# Tuning a nanobody against a YozE SAM-like domain

The starting design is a 119-residue nanobody that sits against a helical, largely acidic face of a YozE SAM-like domain-containing protein from Vagococcus.

Target sequence: MRNKSFHQFVQTKRNPKATDALATLAEEICQDSQFPRFSTEYNEISRYLEDSVNYVQSMDHFDVLWQQYEENT

Starting nanobody: EVQLVESGGGVVQPGGSLRLSCAASGSIFSRSLMAWYRQAPGKQRELVALITSDGLTVSADSVKGRFTISRVNAKDTVYLQMNSLRPEDTALYYCYMMQRPDGEKFQYWGQGTLVTVSS

Here is the predicted structure of the unmutated complex.
């Protein structure tokens, strides 16, 4: 059972000192005011990131964050 | 149909090494995220290490410095080199593959290979 949304999970991974690709994506997601903040659904978030934003350098980076999120659920 | 076949498990003494392999078939491997998970008796399955199609790796803190994930795309194979093994590494190790061809996630699991670390 998932008690935490993906956006909430990503907030726990923020590291503003880090410059690697995963940290960069995590920060962009946290700063995105239109992000689906309550979603627990991969397909909804994946489509949003592909269709509605321009800050994703590679969807592989999202997939890594998603696998980490699934480990906590 | 996609199949993932793990091998390399066995019984080893503490401090020993094993190398796990996972061969994928029935899919285009080159755009996949590959991972190893493990499940010890009485515990939930946990991520051990992952590797993206472009070679980015992430490992659990419990195995950093001891386990290394790698892939050889020409062989459709992912590996887990396990060094300095400890009794707490005893688990069933599963290969995992994920693909996202059109924004929809497809995931596949192997049958698991048993690793036992005991003196």
């Amino acid at each position: 059972m998932r008690n935490k949304s993906f956006h909430q999970f990503v907030q726990t991974k923020r590291n503003p000192k880090a410059t690697d690709a995963l940290a960069t994506l995590a920060e962009e997601i946290c700063q995105d005011s239109q992000f689906p903040r309550f979603s627990t659904e991969y397909n909804e978030i994946s489509r949003y990131l592909e269709d509605s934003v321009n800050y994703v350098q590679s969807m592989d980076h999202f997939d890594v964050l998603w696998q980490q999120y699934e480990e906590n659920t | 149909e996609v199949q993932l076949v793990e091998s390399g498990g066995g019984v080893v003494q503490p401090g020993g090494s094993l190398r796990l392999s996972c061969a994928a078939s029935g899919s285009i491997f080159s755009r996949s995220l590959m991972a190893w998970y493990r499940q010890a008796p009485g515990k939930q399955r946990e991520l051990v290490a992952l590797i993206t199609s472009d070679g980015l790796t992430v490992s659990a803190d419990s195995v950093k410095g001891r386990f290394t994930i790698s892939r050889v795309n020409a062989k459709d194979t992912v590996y887990l080199q396990m060094n300095s093994l400890r009794p707490e590494d005893t688990a069933l190790y599963y290969c995992y593959m994920m693909q996202r061809p059109d924004g929809e996630k497809f995931q596949y699991w192997g049958q698991g290979t048993l690793v036992t670390v005991s003196s």

Each chain is numbered sequentially, without an antibody numbering scheme. All structures, and all judgments of whether binding rises, falls or holds, are computed rather than measured.

In the binder's CDR3 loop, Arg100 forms salt bridges with target Glu50, Asp60 and Asp63, while Lys105 pairs with target Glu70. Binder Tyr37 and Tyr96 hydrogen-bond to target Gln67, and binder Leu33 and Leu50 cover target Val64. CDR2 lies beside target Asp60.

## 1. Position 105

Problem: Binder Lys105 rests on target Tyr42 and pairs with Glu70. Does mutating lysine 105 to threonine help or hurt?

Solution: It hurts predicted binding, and the starting design remains the running best. No reliable pose emerges, but a short, neutral threonine presumably cannot replace the salt bridge.

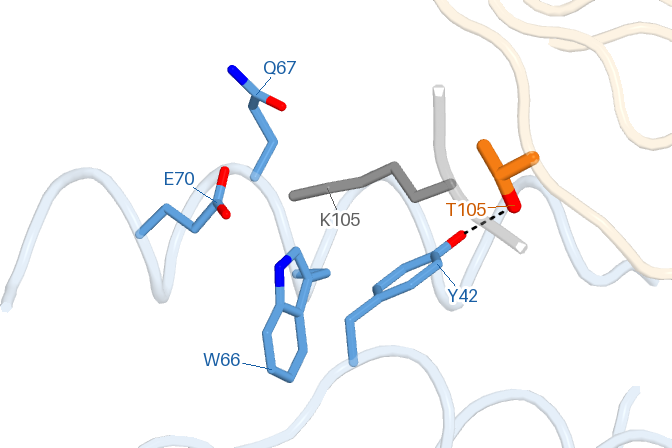
Lysine 105 to threonine near target Tyr42 and Glu70, with the old side chain gray, the new one orange and target residues blue. Throughout, dashed lines are the polar contacts of just the one model drawn; only those that persist from model to model count as bonds in the text.

## 2. Positions 54 and 56

Problem: In CDR2, Asp54 lies near the like-charged target Asp60, and Leu56 touches target Leu22. What do aspartate 54 to lysine and leucine 56 to alanine do to affinity?

Solution: They reduce predicted affinity. Lysine looks suited to an acidic neighbor, but lost leucine packing may outweigh any benefit. The pose is uncertain, and the two effects cannot be separated.

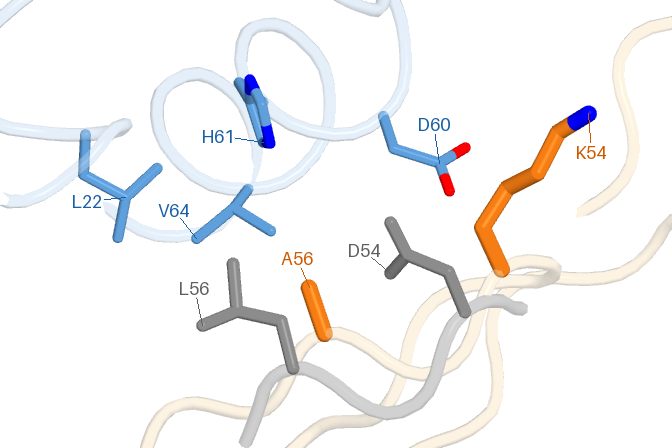
Aspartate 54 to lysine and leucine 56 to alanine, with target Leu22 and Asp60.

## 3. Positions 56, 100 and 104

Problem: Binder Leu56 touches target Leu22, binder Arg100 bridges the acidic cluster, and binder Glu104 grazes target Asn43. Would leucine 56 to arginine, arginine 100 to isoleucine and glutamate 104 to glutamine help or hurt the interaction?

Solution: They would hurt, by prediction. There is no dependable structure to inspect. Losing the Arg100 salt bridges is a plausible cause, though the other mutations may contribute.

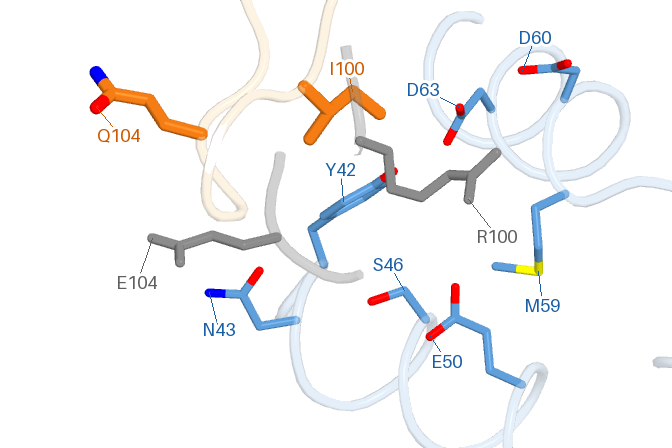
Arginine 100 to isoleucine and glutamate 104 to glutamine, with target Asn43, Glu50, Asp60 and Asp63.

## 4. Positions 54 and 103

Problem: Binder Asp54 neighbors target Asp60, while Gly103 in CDR3 skims target Tyr42, Asn43, Ser46 and Glu50. At a best estimate, do aspartate 54 to glutamate and glycine 103 to serine strengthen, weaken or preserve binding?

Solution: They strengthen it, by this estimate, and both are carried forward. Ser103 contacts target Ser46 and Arg47, with a backbone hydrogen bond to Ser46 and a hydrogen bond to Glu50. Binder Glu54 and Thr52 gain hydrogen bonds to target Asp60, although Leu56 leaves target Leu22. The added polar contacts probably account for the joint gain.

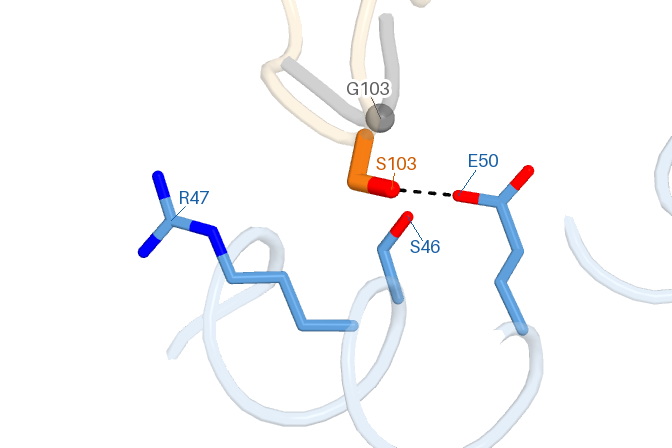
Glycine 103 to serine, with target Ser46, Arg47 and Glu50.

## 5. Position 52

Problem: Thr52 in CDR2 touches and hydrogen-bonds to target Asp60. Does threonine 52 to isoleucine help or hurt?

Solution: Neither, as computed, so threonine stays. Isoleucine touches Asp60 without the hydrogen bond, binder Glu54 withdraws from that aspartate, and Leu56 regains target Leu22. Losses and gains seem to cancel.

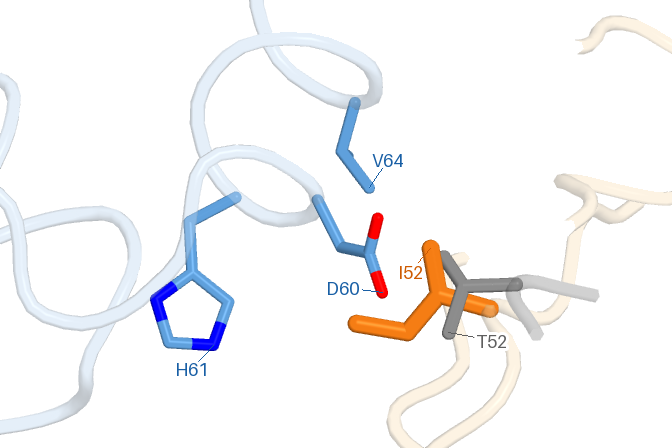
Threonine 52 to isoleucine, with target Asp60, His61 and Val64.

## 6. Positions 33 and 96

Problem: Leu33 in CDR1 lies against target Asp63 and Gln67, and binder Tyr96 hydrogen-bonds to Gln67. What do leucine 33 to glycine and tyrosine 96 to arginine do to affinity?

Solution: They reduce predicted affinity sharply, leaving no convincing pose. Together they probably dismantle the packing around Gln67.

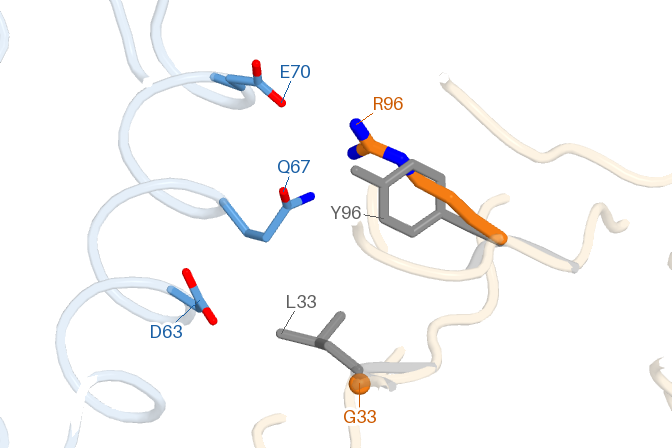
Leucine 33 to glycine and tyrosine 96 to arginine, laid onto the earlier pose beside target Asp63, Gln67 and Glu70.

## 7. Positions 53, 54 and 103

Problem: Binder Ser53 and Glu54 hydrogen-bond to target Asp60, and binder Ser103 to target Ser46 and Glu50. Would serine 53 to arginine, glutamate 54 to threonine and serine 103 to glutamate help or hurt?

Solution: They would hurt predicted binding badly. The binder cannot be placed with confidence. Glutamate may repel target Glu50, and arginine may be too bulky for position 53, but neither is tested alone.

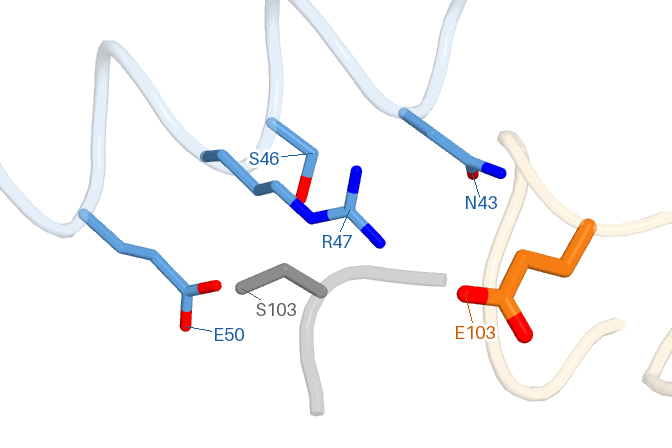
Serine 103 to glutamate, laid onto the earlier pose beside target Ser46, Arg47 and Glu50.

## 8. Positions 57 and 104

Problem: Thr57 in CDR2 has no lasting target contact, while Glu104 in CDR3 touches target Asn43 and pairs with Arg47. Do threonine 57 to serine and glutamate 104 to arginine strengthen, weaken or preserve binding?

Solution: They strengthen it, by this estimate, and join the running best. Ser57 stays clear of the target, and Arg104 keeps Asn43 but loses the salt bridge. The contacts do not explain the gain, though extra positive charge may suit this acidic face.

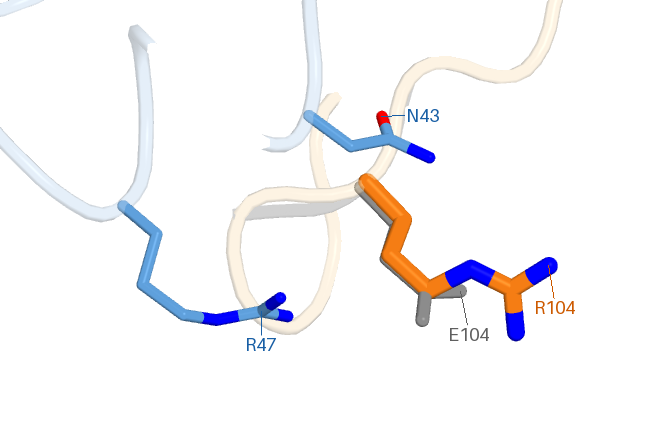
Glutamate 104 to arginine, with target Asn43 and Arg47.

## 9. Position 105

Problem: Binder Lys105 meets target Tyr42 and Glu70 and now has a backbone hydrogen bond to Asn43. Does lysine 105 to arginine help or hurt?

Solution: It hurts modelled binding. Arginine retains Tyr42 and Glu70 but loses the Asn43 bond, and binder Ser103 leaves target Ser46 and Arg47. The larger charged group may displace the loop.

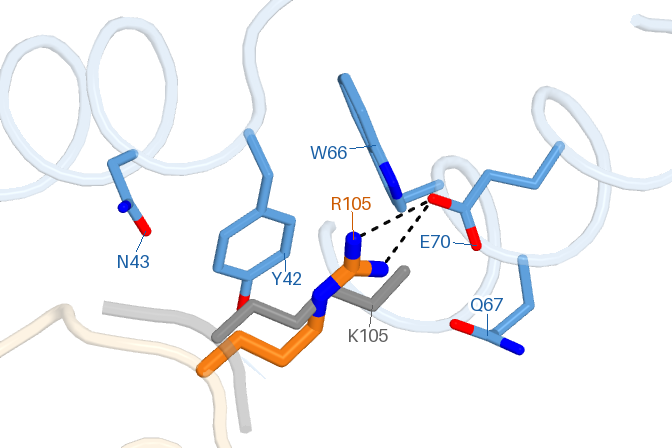
Lysine 105 to arginine, with target Tyr42, Asn43 and Glu70.

## 10. Position 100

Problem: Binder Arg100 lies against target Tyr42 and Met59, hydrogen-bonds to Tyr42, and pairs with Glu50 and Asp63. Excuse the basic question, but what does arginine 100 to tryptophan do to affinity?

Solution: It greatly reduces predicted affinity. No trustworthy pose results, but a bulky, neutral ring is presumably a poor match for the acidic cluster.

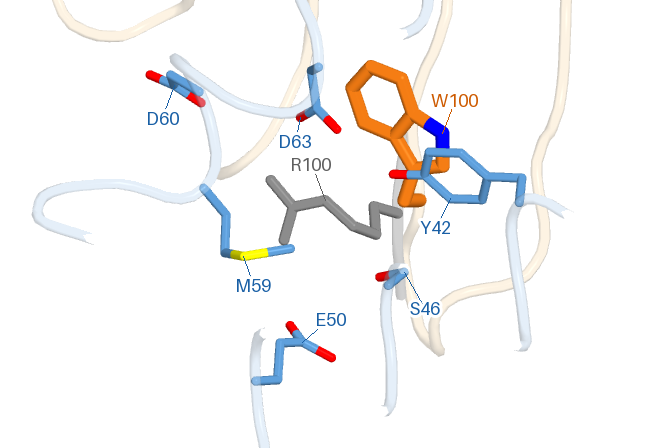
Arginine 100 to tryptophan, with target Tyr42, Glu50, Met59 and Asp63.

## 11. Positions 52, 54 and 107

Problem: Binder Thr52 and Glu54 hydrogen-bond to target Asp60, Glu54 also bonds to target Ser58, and Gln107 in CDR3 brushes target Glu70. Would threonine 52 to isoleucine, glutamate 54 to aspartate and glutamine 107 to glutamate help or hurt?

Solution: They would help predicted binding greatly, and all three are kept. Ile52 reaches target Val64 as well as Asp60, while Asp54 only grazes target His61. Binder Leu33, Leu56 and Arg100 regain target Val64, Leu22 and Asp60, respectively. Glu107 sits near the like-charged Glu70.

Better hydrophobic packing and less repulsion at Asp60 may explain the gain. Isoleucine alone makes little difference in variant 5, so any benefit from it seems to depend on the accompanying mutations.

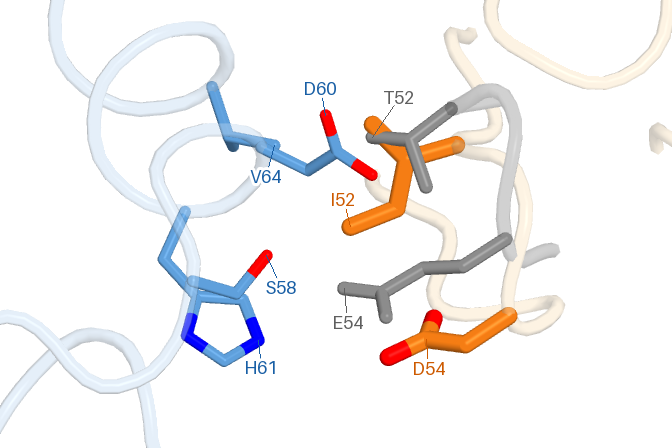
Threonine 52 to isoleucine and glutamate 54 to aspartate, with target Ser58, Asp60, His61 and Val64.

## 12. Position 105

Problem: In the new running best, Lys105 still meets target Tyr42, Asn43 and Glu70. Does lysine 105 to arginine strengthen, weaken or preserve binding here?

Solution: It weakens it, by this estimate. Arginine adds a hydrogen bond to target Gln67, but the Asn43 bond and binder Ser103's contacts with target Ser46 and Arg47 disappear again. The repetition suggests that lysine better fits this loop's placement.

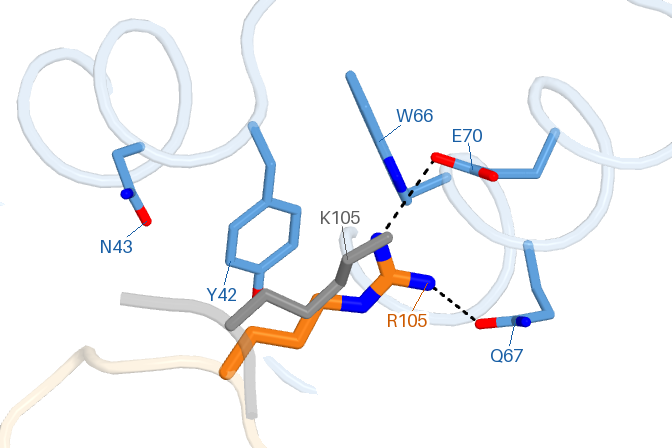
Lysine 105 to arginine, with target Tyr42, Asn43, Gln67 and Glu70.

## 13. Position 31

Problem: Arg31 in CDR1 makes no consistent contact with the target. Does arginine 31 to aspartate help or hurt?

Solution: Neither, by prediction, and arginine stays. Aspartate only brushes target Asp60, so the position is probably too peripheral for its charge to matter much.

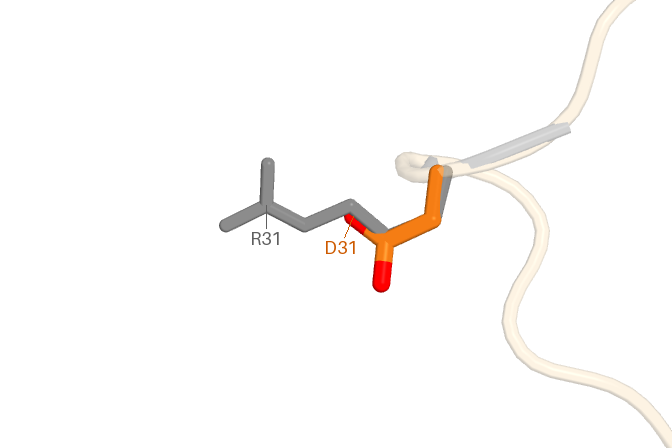
Arginine 31 to aspartate, with no target residue close enough to draw.

## 14. Positions 96 and 100

Problem: Binder Tyr96 hydrogen-bonds to target Gln67, and binder Arg100 pairs with target Glu50, Asp60 and Asp63. What do tyrosine 96 to histidine and arginine 100 to lysine do to affinity?

Solution: They reduce computed affinity steeply. Histidine hardly reaches Gln67. Lysine hydrogen-bonds to target Tyr42 but keeps only the Asp63 salt bridge, probably because its compact tip spans fewer acids than arginine's broad one. Either mutation or both could be responsible.

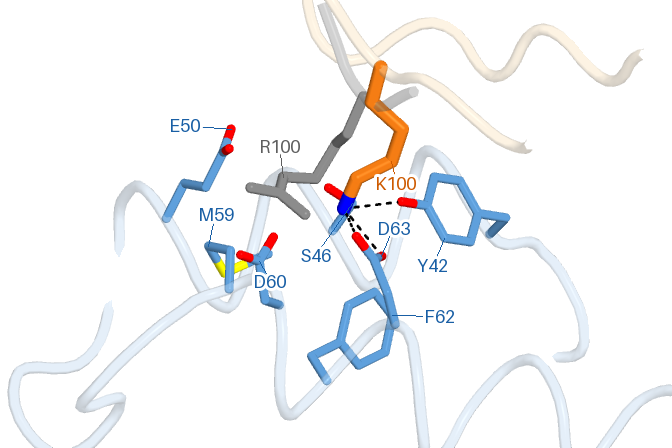
Arginine 100 to lysine, with target Tyr42, Glu50, Asp60 and Asp63.

## 15. Position 96

Problem: Binder Tyr96 both presses against target Gln67 and hydrogen-bonds to it. Would tyrosine 96 to threonine help or hurt the interaction?

Solution: It would hurt severely, as modelled. Threonine makes no stable target contact, apparently being too short. This single mutation shows how much the prediction depends on position 96.

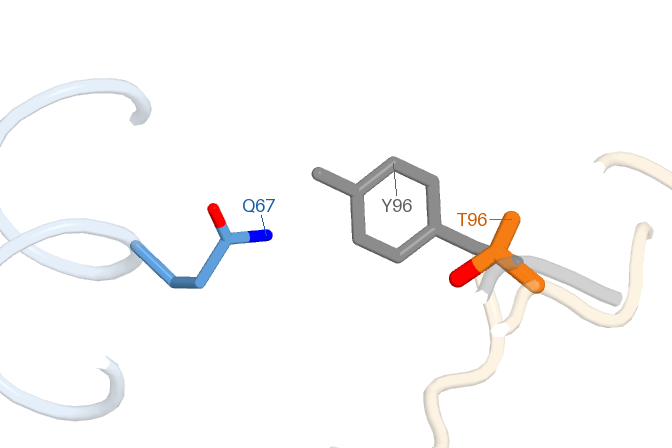
Tyrosine 96 to threonine, with target Gln67.

## 16. Positions 52 and 96

Problem: Binder Ile52 touches target Asp60 and Val64, while binder Tyr96 engages target Gln67. At a best estimate, do isoleucine 52 to valine and tyrosine 96 to phenylalanine strengthen, weaken or preserve binding?

Solution: They weaken it, by this estimate. Valine keeps Asp60 but misses Val64, and phenylalanine touches Gln67 without a hydrogen bond. The missing carbon and the missing hydroxyl may both count.

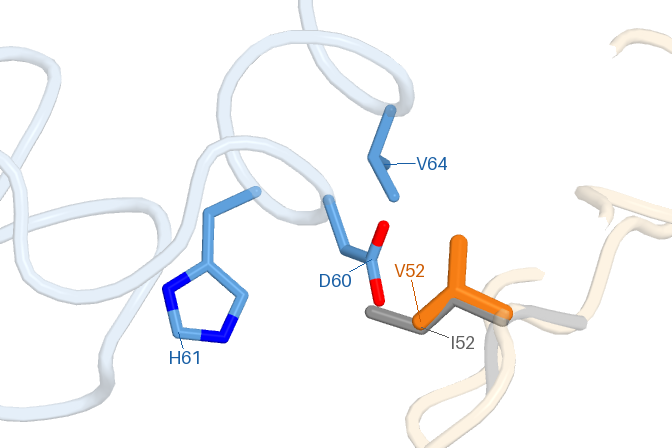
Isoleucine 52 to valine, with target Asp60, His61 and Val64.

## 17. Positions 52 and 96

Problem: The running best still has Ile52 on target Asp60 and Val64, and Tyr96 on target Gln67. Do isoleucine 52 to valine and tyrosine 96 to tryptophan help or hurt?

Solution: They hurt predicted binding greatly. Valine again misses Val64, tryptophan meets Gln67 without a hydrogen bond, and binder Leu33 loses both target residues. Only position 96 differs from variant 16, suggesting that the larger ring crowds this patch.

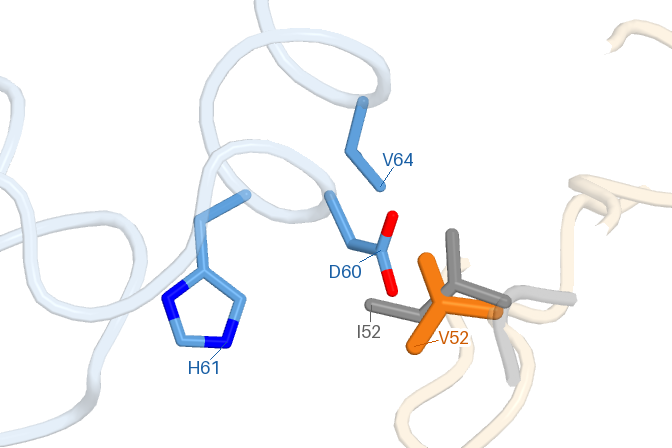
Isoleucine 52 to valine, beside target Asp60, His61 and Val64.

## 18. Positions 52 and 96

Problem: Starting from those same contacts with target Asp60, Val64 and Gln67, what do isoleucine 52 to aspartate and tyrosine 96 to tryptophan do to affinity?

Solution: They reduce expected affinity by a large margin. Binder Asp52 and Asp54 both sit near target Asp60, where repulsion is likely. Tryptophan again lacks the Gln67 hydrogen bond, so aspartate's share of the loss is unclear.

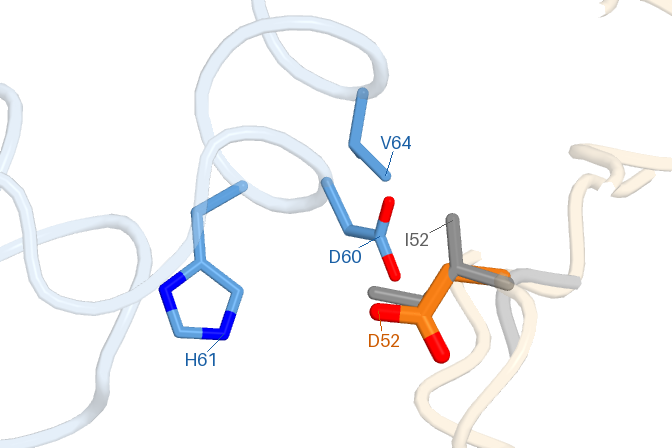
Isoleucine 52 to aspartate, with target Asp60, His61 and Val64.

## 19. Position 101

Problem: Pro101 in CDR3 has no persistent contact with the target. Would proline 101 to tyrosine help or hurt the interaction?

Solution: It would help, by prediction, and the mutation is kept. Tyrosine makes no lasting target contact either, but binder Lys105 gains packing against target Trp66 while losing its backbone bond to Asn43. Removing proline may let the loop settle differently, though the contacts offer no clear explanation.

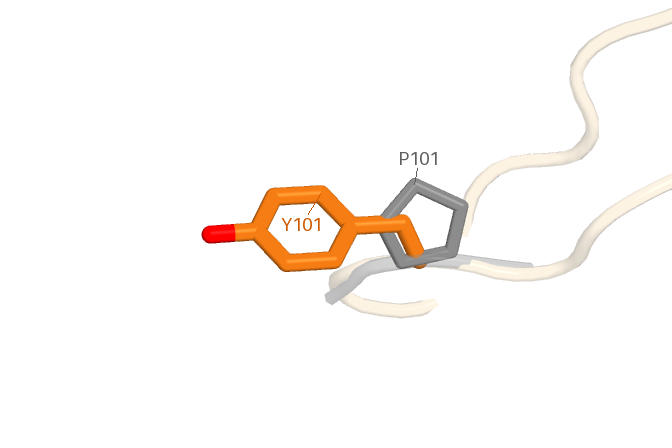
Proline 101 to tyrosine, with no target residue close enough to draw.

## What this target wants

Variant 19 is the best design overall, with far better predicted binding than the start and a confidently modelled interface. It carries Ile52, Ser57, Tyr101, Ser103, Arg104 and Glu107, with position 54 back at aspartate.

Final nanobody: EVQLVESGGGVVQPGGSLRLSCAASGSIFSRSLMAWYRQAPGKQRELVALIISDGLSVSADSVKGRFTISRVNAKDTVYLQMNSLRPEDTALYYCYMMQRYDSRKFEYWGQGTLVTVSS

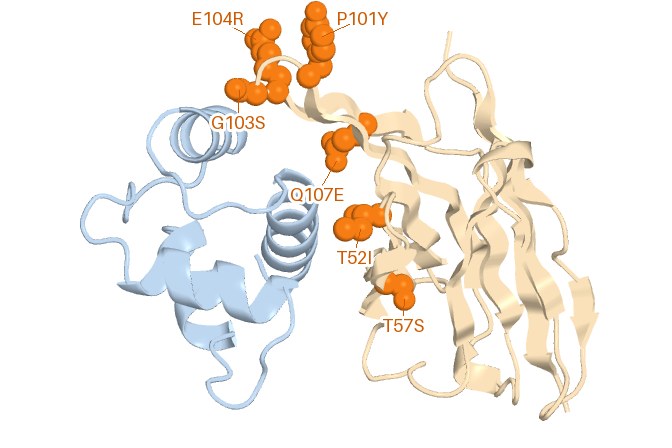
The final complex, with the target pale blue, the binder pale orange and side chains that differ from the start as orange spheres.

The predictions favor a CDR3 whose side chains match the target in shape as well as charge. They favor arginine at 100 to span target Glu50, Asp60 and Asp63, lysine at 105 to meet Tyr42 and Glu70, and tyrosine at 96 to offer Gln67 both a ring and a hydroxyl. Single mutations support each of these choices.

With less certainty, because the mutations come in groups, they favor a small hydrogen-bonding residue at 103 beside target Ser46 and Glu50, and a positive residue at 104. They also favor hydrophobic side chains at 33, 52 and 56 to cover target Val64 and Leu22.

The changes to avoid, by these predictions, are removing the charge at 100, replacing lysine at 105 even with arginine, and shrinking or enlarging the tyrosine at 96. Acids at 52 or 103, which face acidic target residues, appear only in variants predicted to bind far more weakly.